# Design review: a minibinder for a Bacillota STAS protein

The target was the sulfate transporter/antisigma-factor antagonist STAS from Bacillota.

Target sequence: MLNIKTERQKGKISFSLSGQFDMGTADILEDAVENEDLTGVQSIAFVLSKLEFIDSTGIGELIKYYRKFAGQGITMELINENPEIEEVLELIGVREIMAEN

Starting binder sequence: MERVVEPFLMLFGAQYYAFDPENAEIFEEQLERRLERIFEYFGVTEEQVDEIFEEVKRELAPEGDDFVEFFLRTFRRAFRRYRRRARRR

Predicted starting complex, target first:
């Protein structure tokens, strides 16, 4: 089960993900993003600190949104305090991919 | 072994959406380095690599996608480079 908490402030949207981010739940994030009007948005954060699990579909979704938002001139951030998730991001190079444009 | 396969599938997912055909050569080099990093992290040996490859291939194979073939080819090349480096040290 994936839960999304959406917070919106001037030019910024934050999506906080908790639970399971995988093939069975990717649609939940997609719906949450589609519910937001991105007009005037300059940055979007995905907060992963409360994720319990992520698989290859979830990783792919992060990069998919990175590419989509970059194409719209929106900066994307990954915010995470879970060391197990961070080790995976580092091993795969997710943050490297997002920094290189 | 199952734990070793998962990072390769995650890398596939990340690289699939990051792929830019107009910069394929640079993309391939980056993918090779990331694959080598995973081989090094787990200390993958020649005795293990064929089984890992076949399991990764099985997980990716349903479509016969050109990117899947590219990934698998690059996987083999990356291991050959990693093996050469490991033998020197």
């Amino acid at each position: 089960m994936l839960n999304i908490k959406t917070e919106r402030q001037k030019g910024k949207i934050s999506f906080s993900l908790s639970g399971q981010f995988d093939m069975g739940t990717a649609d939940i994030l997609e719906d949450a993003v589609e519910n937001e009007d991105l007009t005037g948005v300059q940055s979007i954060a995905f907060v992963l600190s409360k994720l319990e699990f992520i698989d290859s579909t979830g990783i792919g979704e992060l990069i998919k949104y990175y590419r989509k938002f970059a194409g719209q001139g929106i900066t994307m951030e990954l915010i995470n305090e879970n060391p197990e998730i961070e080790e995976v991001l580092e091993l795969i190079g997710v943050r490297e991919i997002m920094a290189e444009n | 072994m199952e734990r070793v396969v998962e990072p390769f599938l995650m890398l596939f997912g990340a690289q699939y959406y990051a792929f830019d055909p107009e910069n394929a050569e640079i993309f391939e080099e980056q993918l090779e380095r990331r694959l080598e990093r995973i081989f090094e992290y787990f200390g993958v040996t020649e005795e293990q690599v064929d089984e890992i490859f076949e399991e990764v291939k099985r997980e990716l194979a349903p479509e016969g996608d050109d990117f899947v073939e590219f990934f698998l080819r690059t996987f083999r090349r990356a291991f050959r480079r990693y093996r050469r480096r490991a033998r020197r040290r």

All structures and binding outcomes here were computed, and none was measured experimentally.

## E6L, A14I and Q15N

Changing E to L at position 6, A to I at position 14 and Q to N at position 15 was predicted to be highly detrimental to binding, relative to the starting design. All three sat in binder helix 1, where E6 grazed target D55 and S56, A14 lay against a hydrophobic patch including target I59, I63, I92 and I97, and Q15 brushed target I97. The mutant could not be placed reliably, perhaps because isoleucine crowded that patch.

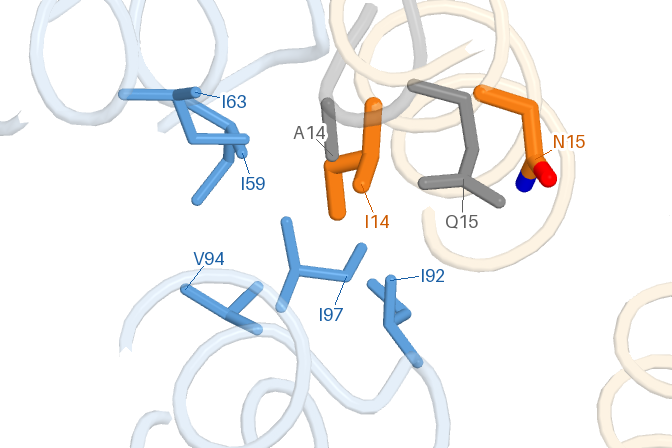
Binder substitutions A14I and Q15N near target I59, I63, I92 and I97, with old side chains gray, new ones orange and target residues blue. In every panel, a dashed line is a polar contact in that particular model; the text counts only contacts that most of the models share.

## G13N, Y41H and R84E

In the model, G to N at position 13, Y to H at position 41 and R to E at position 84 seemed favorable to binding when placed in the starting design. In helix 1, G13 had only skimmed the target, whereas N13 packed against target S56 and hydrogen-bonded to its backbone. In helix 2, H41 kept tyrosine's packing against target L91 but lost its hydrogen bond to target E87, while binder R33 gained a salt bridge to target E96. Position 84, in helix 4, made no lasting contact either way. The new polar contacts may explain the gain, and all three substitutions were carried forward.

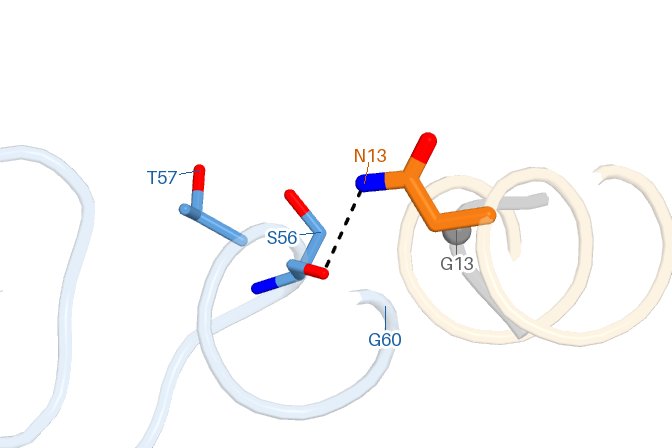
Binder substitution G13N beside target S56, T57 and G60.

## L9Y, R33M and R34E

The model suggested that L to Y at position 9, R to M at position 33 and R to E at position 34 greatly hindered recognition, compared with the best design so far. Both helix 2 arginines had formed salt bridges with target E96, and R34 had also rested on target I97. M33 made no stable contact, and E34 put a negative charge beside that same glutamate, a plausible source of repulsion. Position 9 only grazed target S56 throughout.

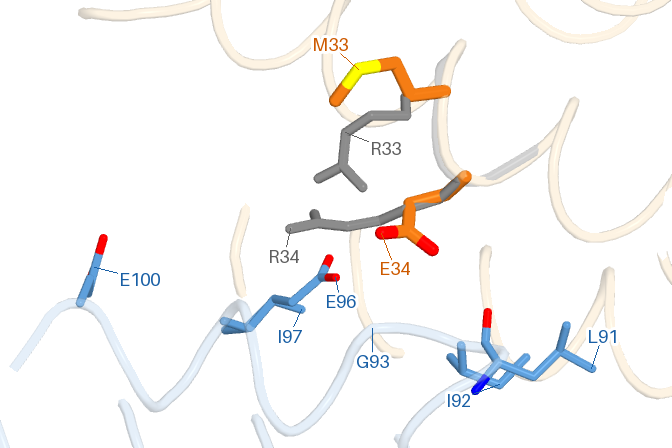
Binder substitutions R34E and R33M with target E96, I97 and E100.

## L11K, F19I and I38S

Substituting L to K at position 11, F to I at position 19 and I to S at position 38 severely compromised predicted affinity. Binder L11 and I38 had covered target I92 and L91, respectively, and loop residue F19 had made a backbone hydrogen bond to target R67. No dependable complex emerged, possibly because lysine and serine were poor partners for those hydrocarbon side chains.

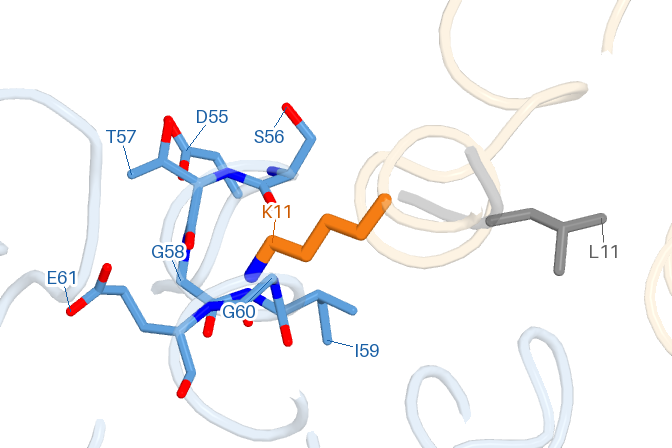
Binder substitution L11K, laid onto the earlier design's pose, with target D55 through E61.

## E6D, A14E and H41Q

With E to D at position 6, A to E at position 14 and H to Q at position 41, the binder's computed affinity fell steeply. E6 had hydrogen-bonded to the backbone of target S56, despite lying near the like charge of target D55, and H41 had leaned on target L91. The mutant's placement was uncertain, but burying a carboxylate at position 14 would probably have been costly.

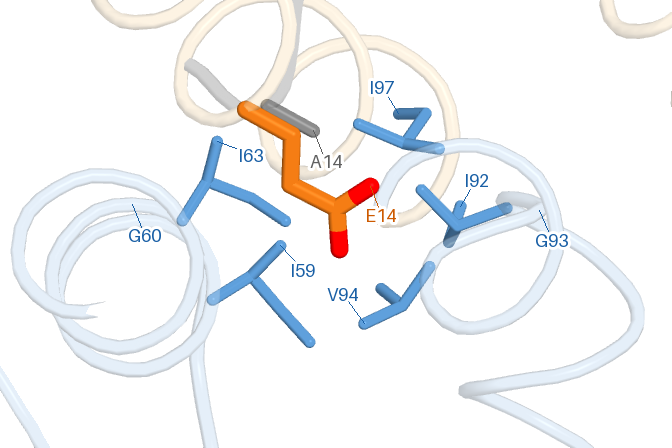
Binder substitution A14E, laid onto the earlier design's pose, among target I59, I63, I92 and I97.

## L9P, L11V and A14W

The mutant with L to P at position 9, L to V at position 11 and A to W at position 14 was predicted to be a far worse binder than the best design so far. It had no trustworthy pose from which to read contacts. Proline may have disrupted helix 1, valine may have fallen short of target I92, and tryptophan may have overfilled alanine's space.

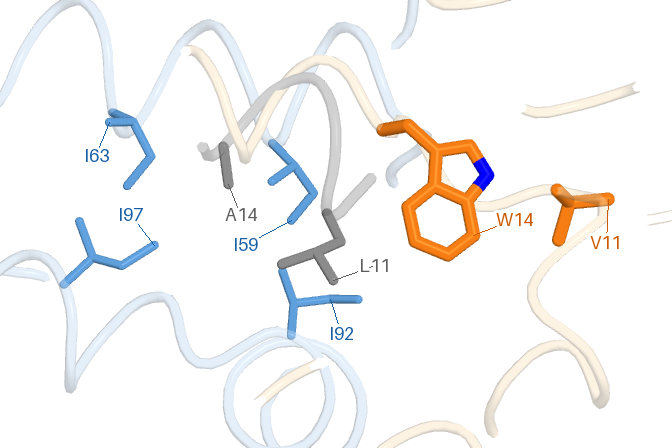
Binder substitutions L11V and A14W, laid onto the earlier design's pose, with target I59, I63, I92 and I97.

## R33E, I38Q and F42L

Relative to the best design so far, R to E at position 33, I to Q at position 38 and F to L at position 42 were expected to be very detrimental to binding. E33 lost the salt bridge to target E96. Around target L91, binder Q38 traded packing for a hydrogen bond to the backbone, L42 lost phenylalanine's faint contact, and R37 lost both its hydrogen bond and its packing. Uncovering this leucine probably outweighed the new bond.

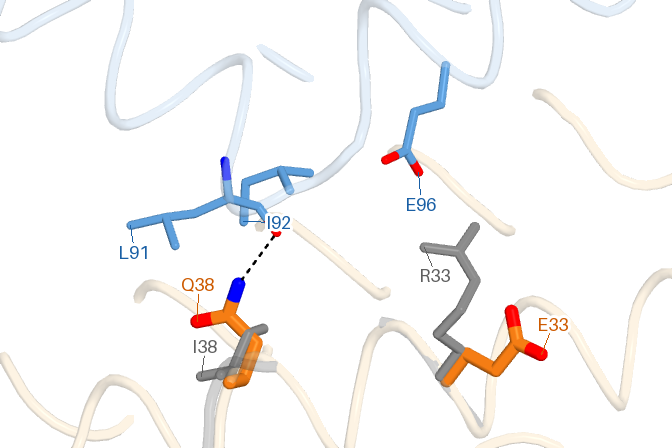
Binder substitutions I38Q and R33E with target L91, I92 and E96.

## A14Y, A18Q and R37V

Placed in the best design so far, A to Y at position 14, A to Q at position 18 and R to V at position 37 seemed strongly unfavorable to modelled binding. Y14 gained packing against target I63, G93, V94 and I97, and Q18 also reached I97. However, the backbone hydrogen bonds from binder positions 18 and 19 to target R67 disappeared. Valine also could not reproduce R37's salt bridge to target E96 or its hydrogen bond to the target L91 backbone. The added packing apparently did not repay those losses.

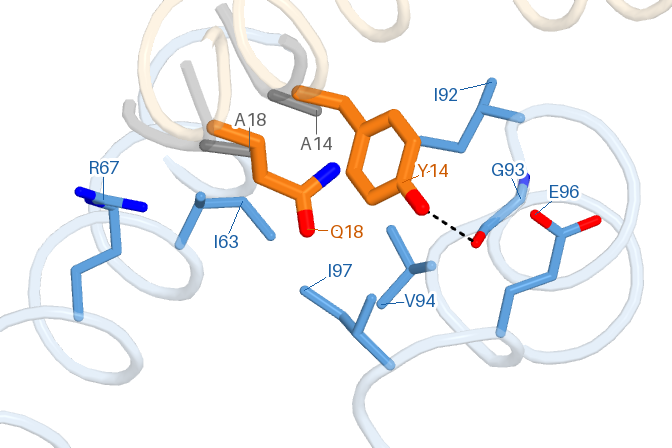
Binder substitutions A14Y and A18Q with target I63, R67, G93, V94 and I97.

## L9D, L11Q and R37Y

The model suggested that L to D at position 9, L to Q at position 11 and R to Y at position 37 hindered recognition. D9 remained peripheral, and Q11 hydrogen-bonded to the backbone of target I92 instead of packing against it. Y37 lay against target L91 without arginine's polar bonds, and binder R33 also let go of target E96. Lost packing and lost charge pairing could both have contributed.

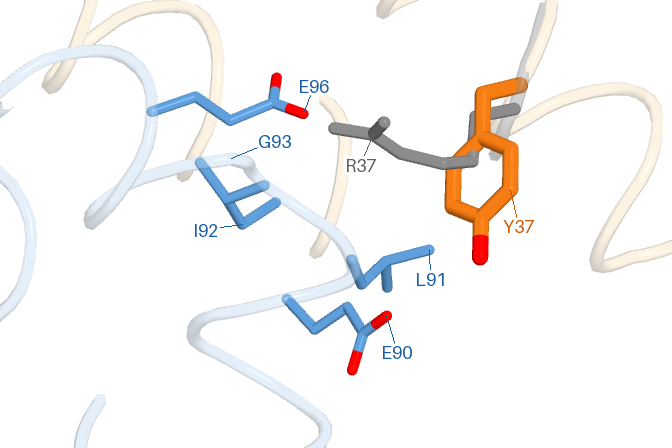
Binder substitution R37Y near target E90, L91 and E96.

## L9G, A18L, R34A and I38V

Together, L to G at position 9, A to L at position 18, R to A at position 34 and I to V at position 38 badly compromised predicted affinity. L18 reached target I63 and I97, and V38 still met target L91. However, the backbone bonds to target R67 vanished, as did R34's contacts with target E96 and I97. These losses may have been compounded by glycine loosening helix 1.

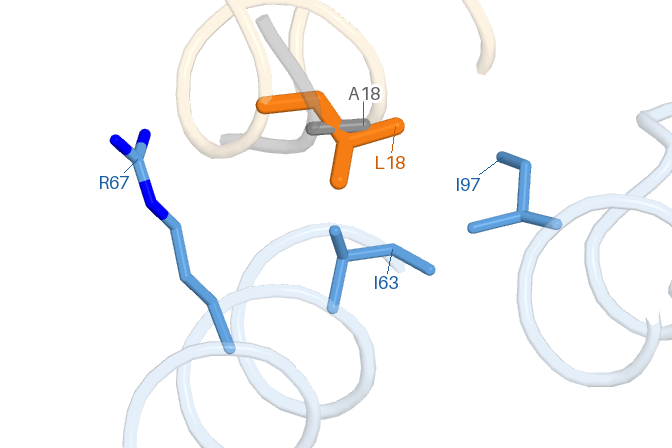
Binder substitution A18L with target I63, R67 and I97.

## M10F, N13E and A14N

The binder was modified through M to F at position 10, N to E at position 13 and A to N at position 14, and its predicted affinity dropped sharply. M10 had nestled among target D55, S56, I59, V88 and I92. In a different pose, F10 lay against target I63, G93, V94 and I97, E13 paired with target R67, and N14 hydrogen-bonded to the target G93 backbone. A rigid ring may not have fitted where flexible methionine had.

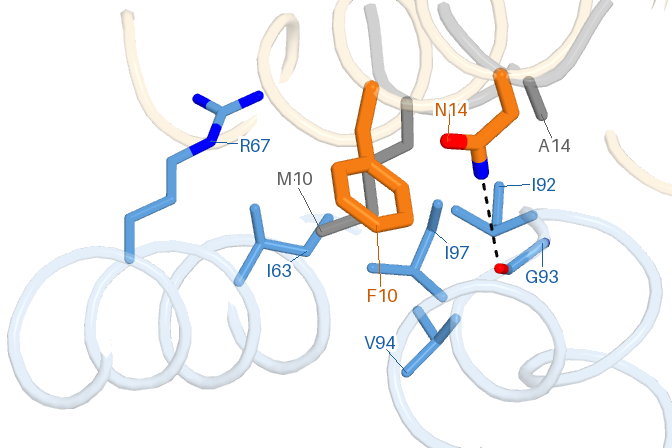
Binder substitutions M10F and A14N, with the old binder laid onto the new pose, near target I63, G93, V94 and I97.

## E6S, N13R and R34Y

The mutant carrying E to S at position 6, N to R at position 13 and R to Y at position 34 was computed to be a much poorer binder than the best design so far. It replaced both residues that had hydrogen-bonded to target S56, along with a charge partner of target E96. No credible arrangement was found, so the contacts could not show which loss mattered.

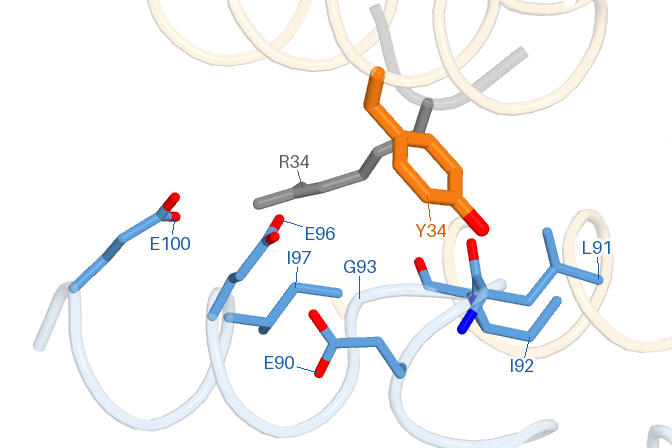
Binder substitution R34Y, laid onto the earlier design's pose, near target E96, I97 and E100.

## P7A, Q15E, I26E and G64P

Changing P to A at position 7, Q to E at position 15, I to E at position 26 and G to P at position 64 was predicted to benefit binding, relative to the best design so far. E15 settled against target I97, which glutamine had only brushed. A7 touched target L91 more lightly than proline had, binder R37 stopped packing there, and binder F19 lost its bond to target R67. Positions 26, in helix 2, and 64, in a loop, made no lasting target contact.

The contacts alone did not explain the gain. Removing a proline may have steadied helix 1, and adding one may have stiffened the loop. All four substitutions were carried forward.

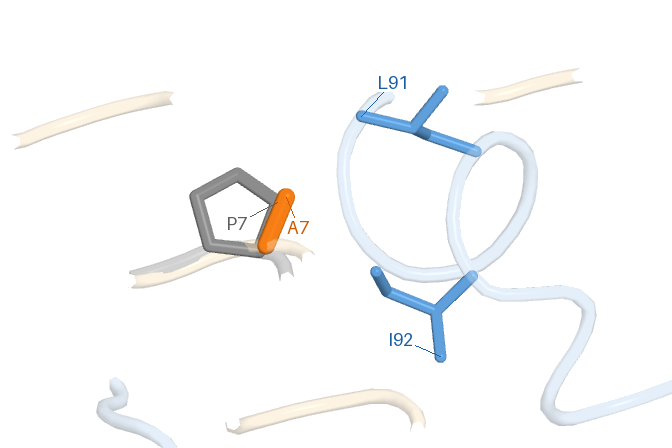
Binder substitution P7A beside target L91 and I92.

## Y17Q, A18V and Q30K

In the best design so far, Y to Q at position 17, A to V at position 18 and Q to K at position 30 seemed largely inconsequential for predicted binding. Y17, in helix 1, had lain across target G60, I63 and K64, with a backbone hydrogen bond to target R67. Q17 kept all but the G60 contact. V18 exchanged a backbone bond for packing against target R67, I97 and N101, and K30 rested on target E100. Gains and losses may have balanced, and the substitutions were not kept.

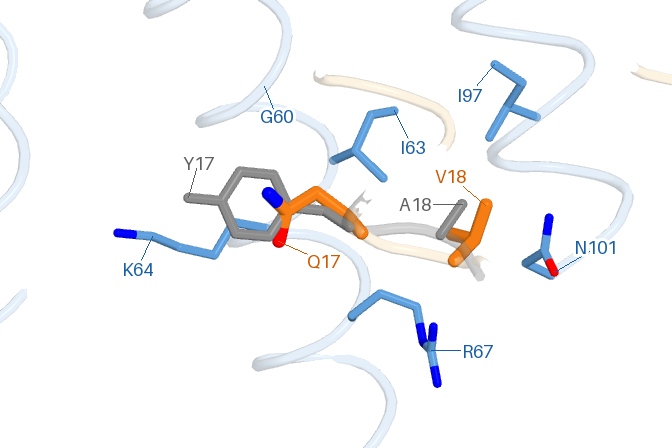
Binder substitutions Y17Q and A18V with target I63, K64, R67, I97 and N101.

## N13F, Y17H, R33Q and P62E

The model suggested that N to F at position 13, Y to H at position 17, R to Q at position 33 and P to E at position 62 left recognition about the same. F13 still lay against target S56, without the hydrogen bond, and H17 reproduced tyrosine's contacts. Q33 gave up the salt bridge to target E96, which suggested that this bridge was dispensable. Loop position 62 stayed out of steady contact. None of these substitutions was retained.

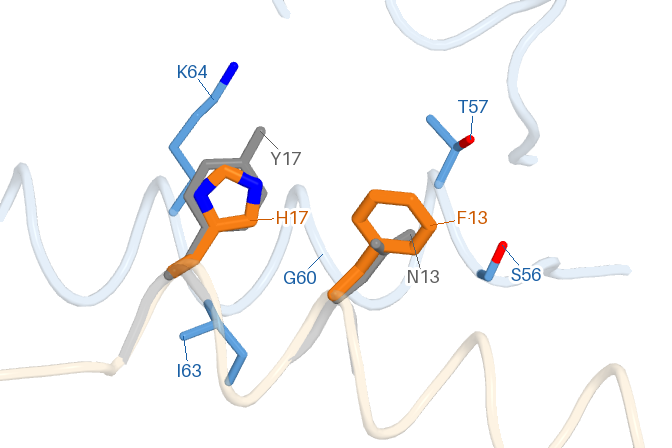
Binder substitutions Y17H and N13F with target S56, G60, I63 and K64.

## E15D, Y17I, A18S and R37S

Substituting E to D at position 15, Y to I at position 17, A to S at position 18 and R to S at position 37 heavily compromised computed affinity. The shorter D15 scarcely reached target I97. I17 preserved packing, but neither it nor S18 kept a backbone bond to target R67. S37 lost arginine's bonds to target L91 and E96, so both helices probably gave up useful contacts.

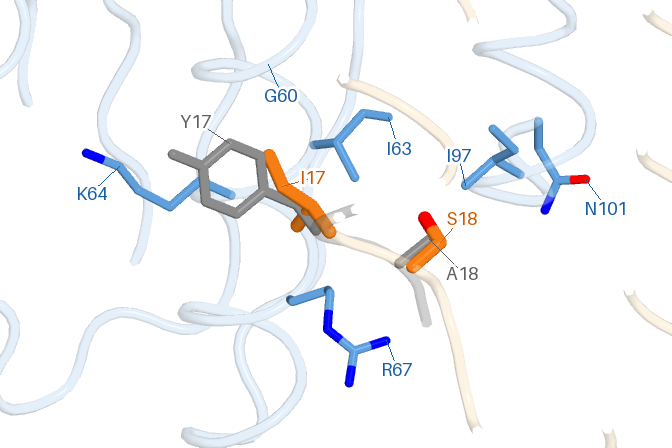
Binder substitutions Y17I and A18S with target G60, I63, K64 and R67.

## L11F, N13Q and R37F

With L to F at position 11, N to Q at position 13 and R to F at position 37, modelled affinity fell a long way. The new residues packed against target I92, S56 and L91, respectively, but the polar bonds from positions 13 and 37 were gone. Binder E15 and R34 also slipped off target I97, and R33 off target E96. Hydrophobic contact again seemed a poor replacement for R37.

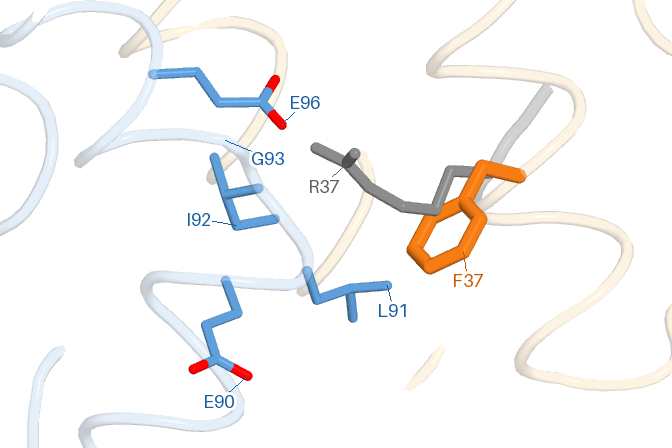
Binder substitution R37F near target E90, L91 and E96.

## E6W, M10I, L11E and Y17E

The mutant with E to W at position 6, M to I at position 10, L to E at position 11 and Y to E at position 17 was predicted to bind far worse than the best design so far. The pose shifted, with W6 taking over M10's site and I10 moving toward target I63. E11 left target I92 to pair with target R67, while E17 paired with target K64 but approached the target's acidic E30 and E61. The new salt bridges apparently did not offset the displaced packing and likely repulsion.

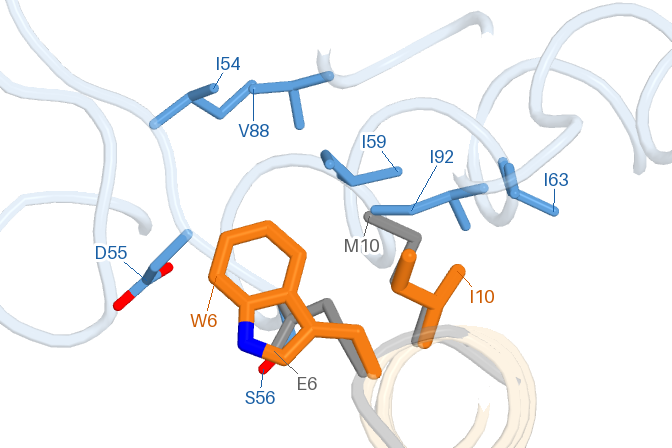
Binder substitutions M10I and E6W, with the old binder laid onto the new pose, near target D55, S56, I59, I63, V88 and I92.

## The final design and what the target wants

The best design overall combined G to N at position 13, Y to H at position 41 and R to E at position 84 with P to A at position 7, Q to E at position 15, I to E at position 26 and G to P at position 64. It was predicted to bind far better than the start, with a confidently modelled interface.

Final binder sequence: MERVVEAFLMLFNAEYYAFDPENAEEFEEQLERRLERIFEHFGVTEEQVDEIFEEVKRELAPEPDDFVEFFLRTFRRAFRRYRERARRR

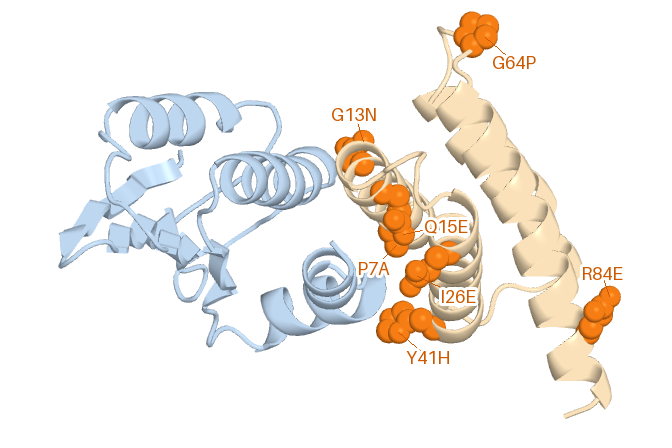
The final complex, with the target pale blue, the binder pale orange and side chains that differ from the start as orange spheres.

Every mutant carried several substitutions, so preferences at single positions remained inferences. On helix 1, the predictions favored flexible M10 against target I59, V88 and I92, aliphatic L11 against target I92, and a small alanine at position 14. Binder E6 and N13 bonded to the target S56 backbone, E15 rested on target I97, and Y17 and A18 made backbone bonds to target R67. Some variation was tolerated, including phenylalanine at position 13, histidine or glutamine at 17, and valine at 18.

On helix 2, the predictions favored long, positive side chains at positions 34 and 37. Both arginines paired with target E96, and R34 also reached target E100, whereas R33 appeared replaceable. Binder I38, H41 and F42 supplied aliphatic and ring packing around target L91.

The predictions disfavored mutants that enlarged A14, replaced M10, R34 or R37, or put polar side chains at positions 11 and 38, even when new contacts appeared in return.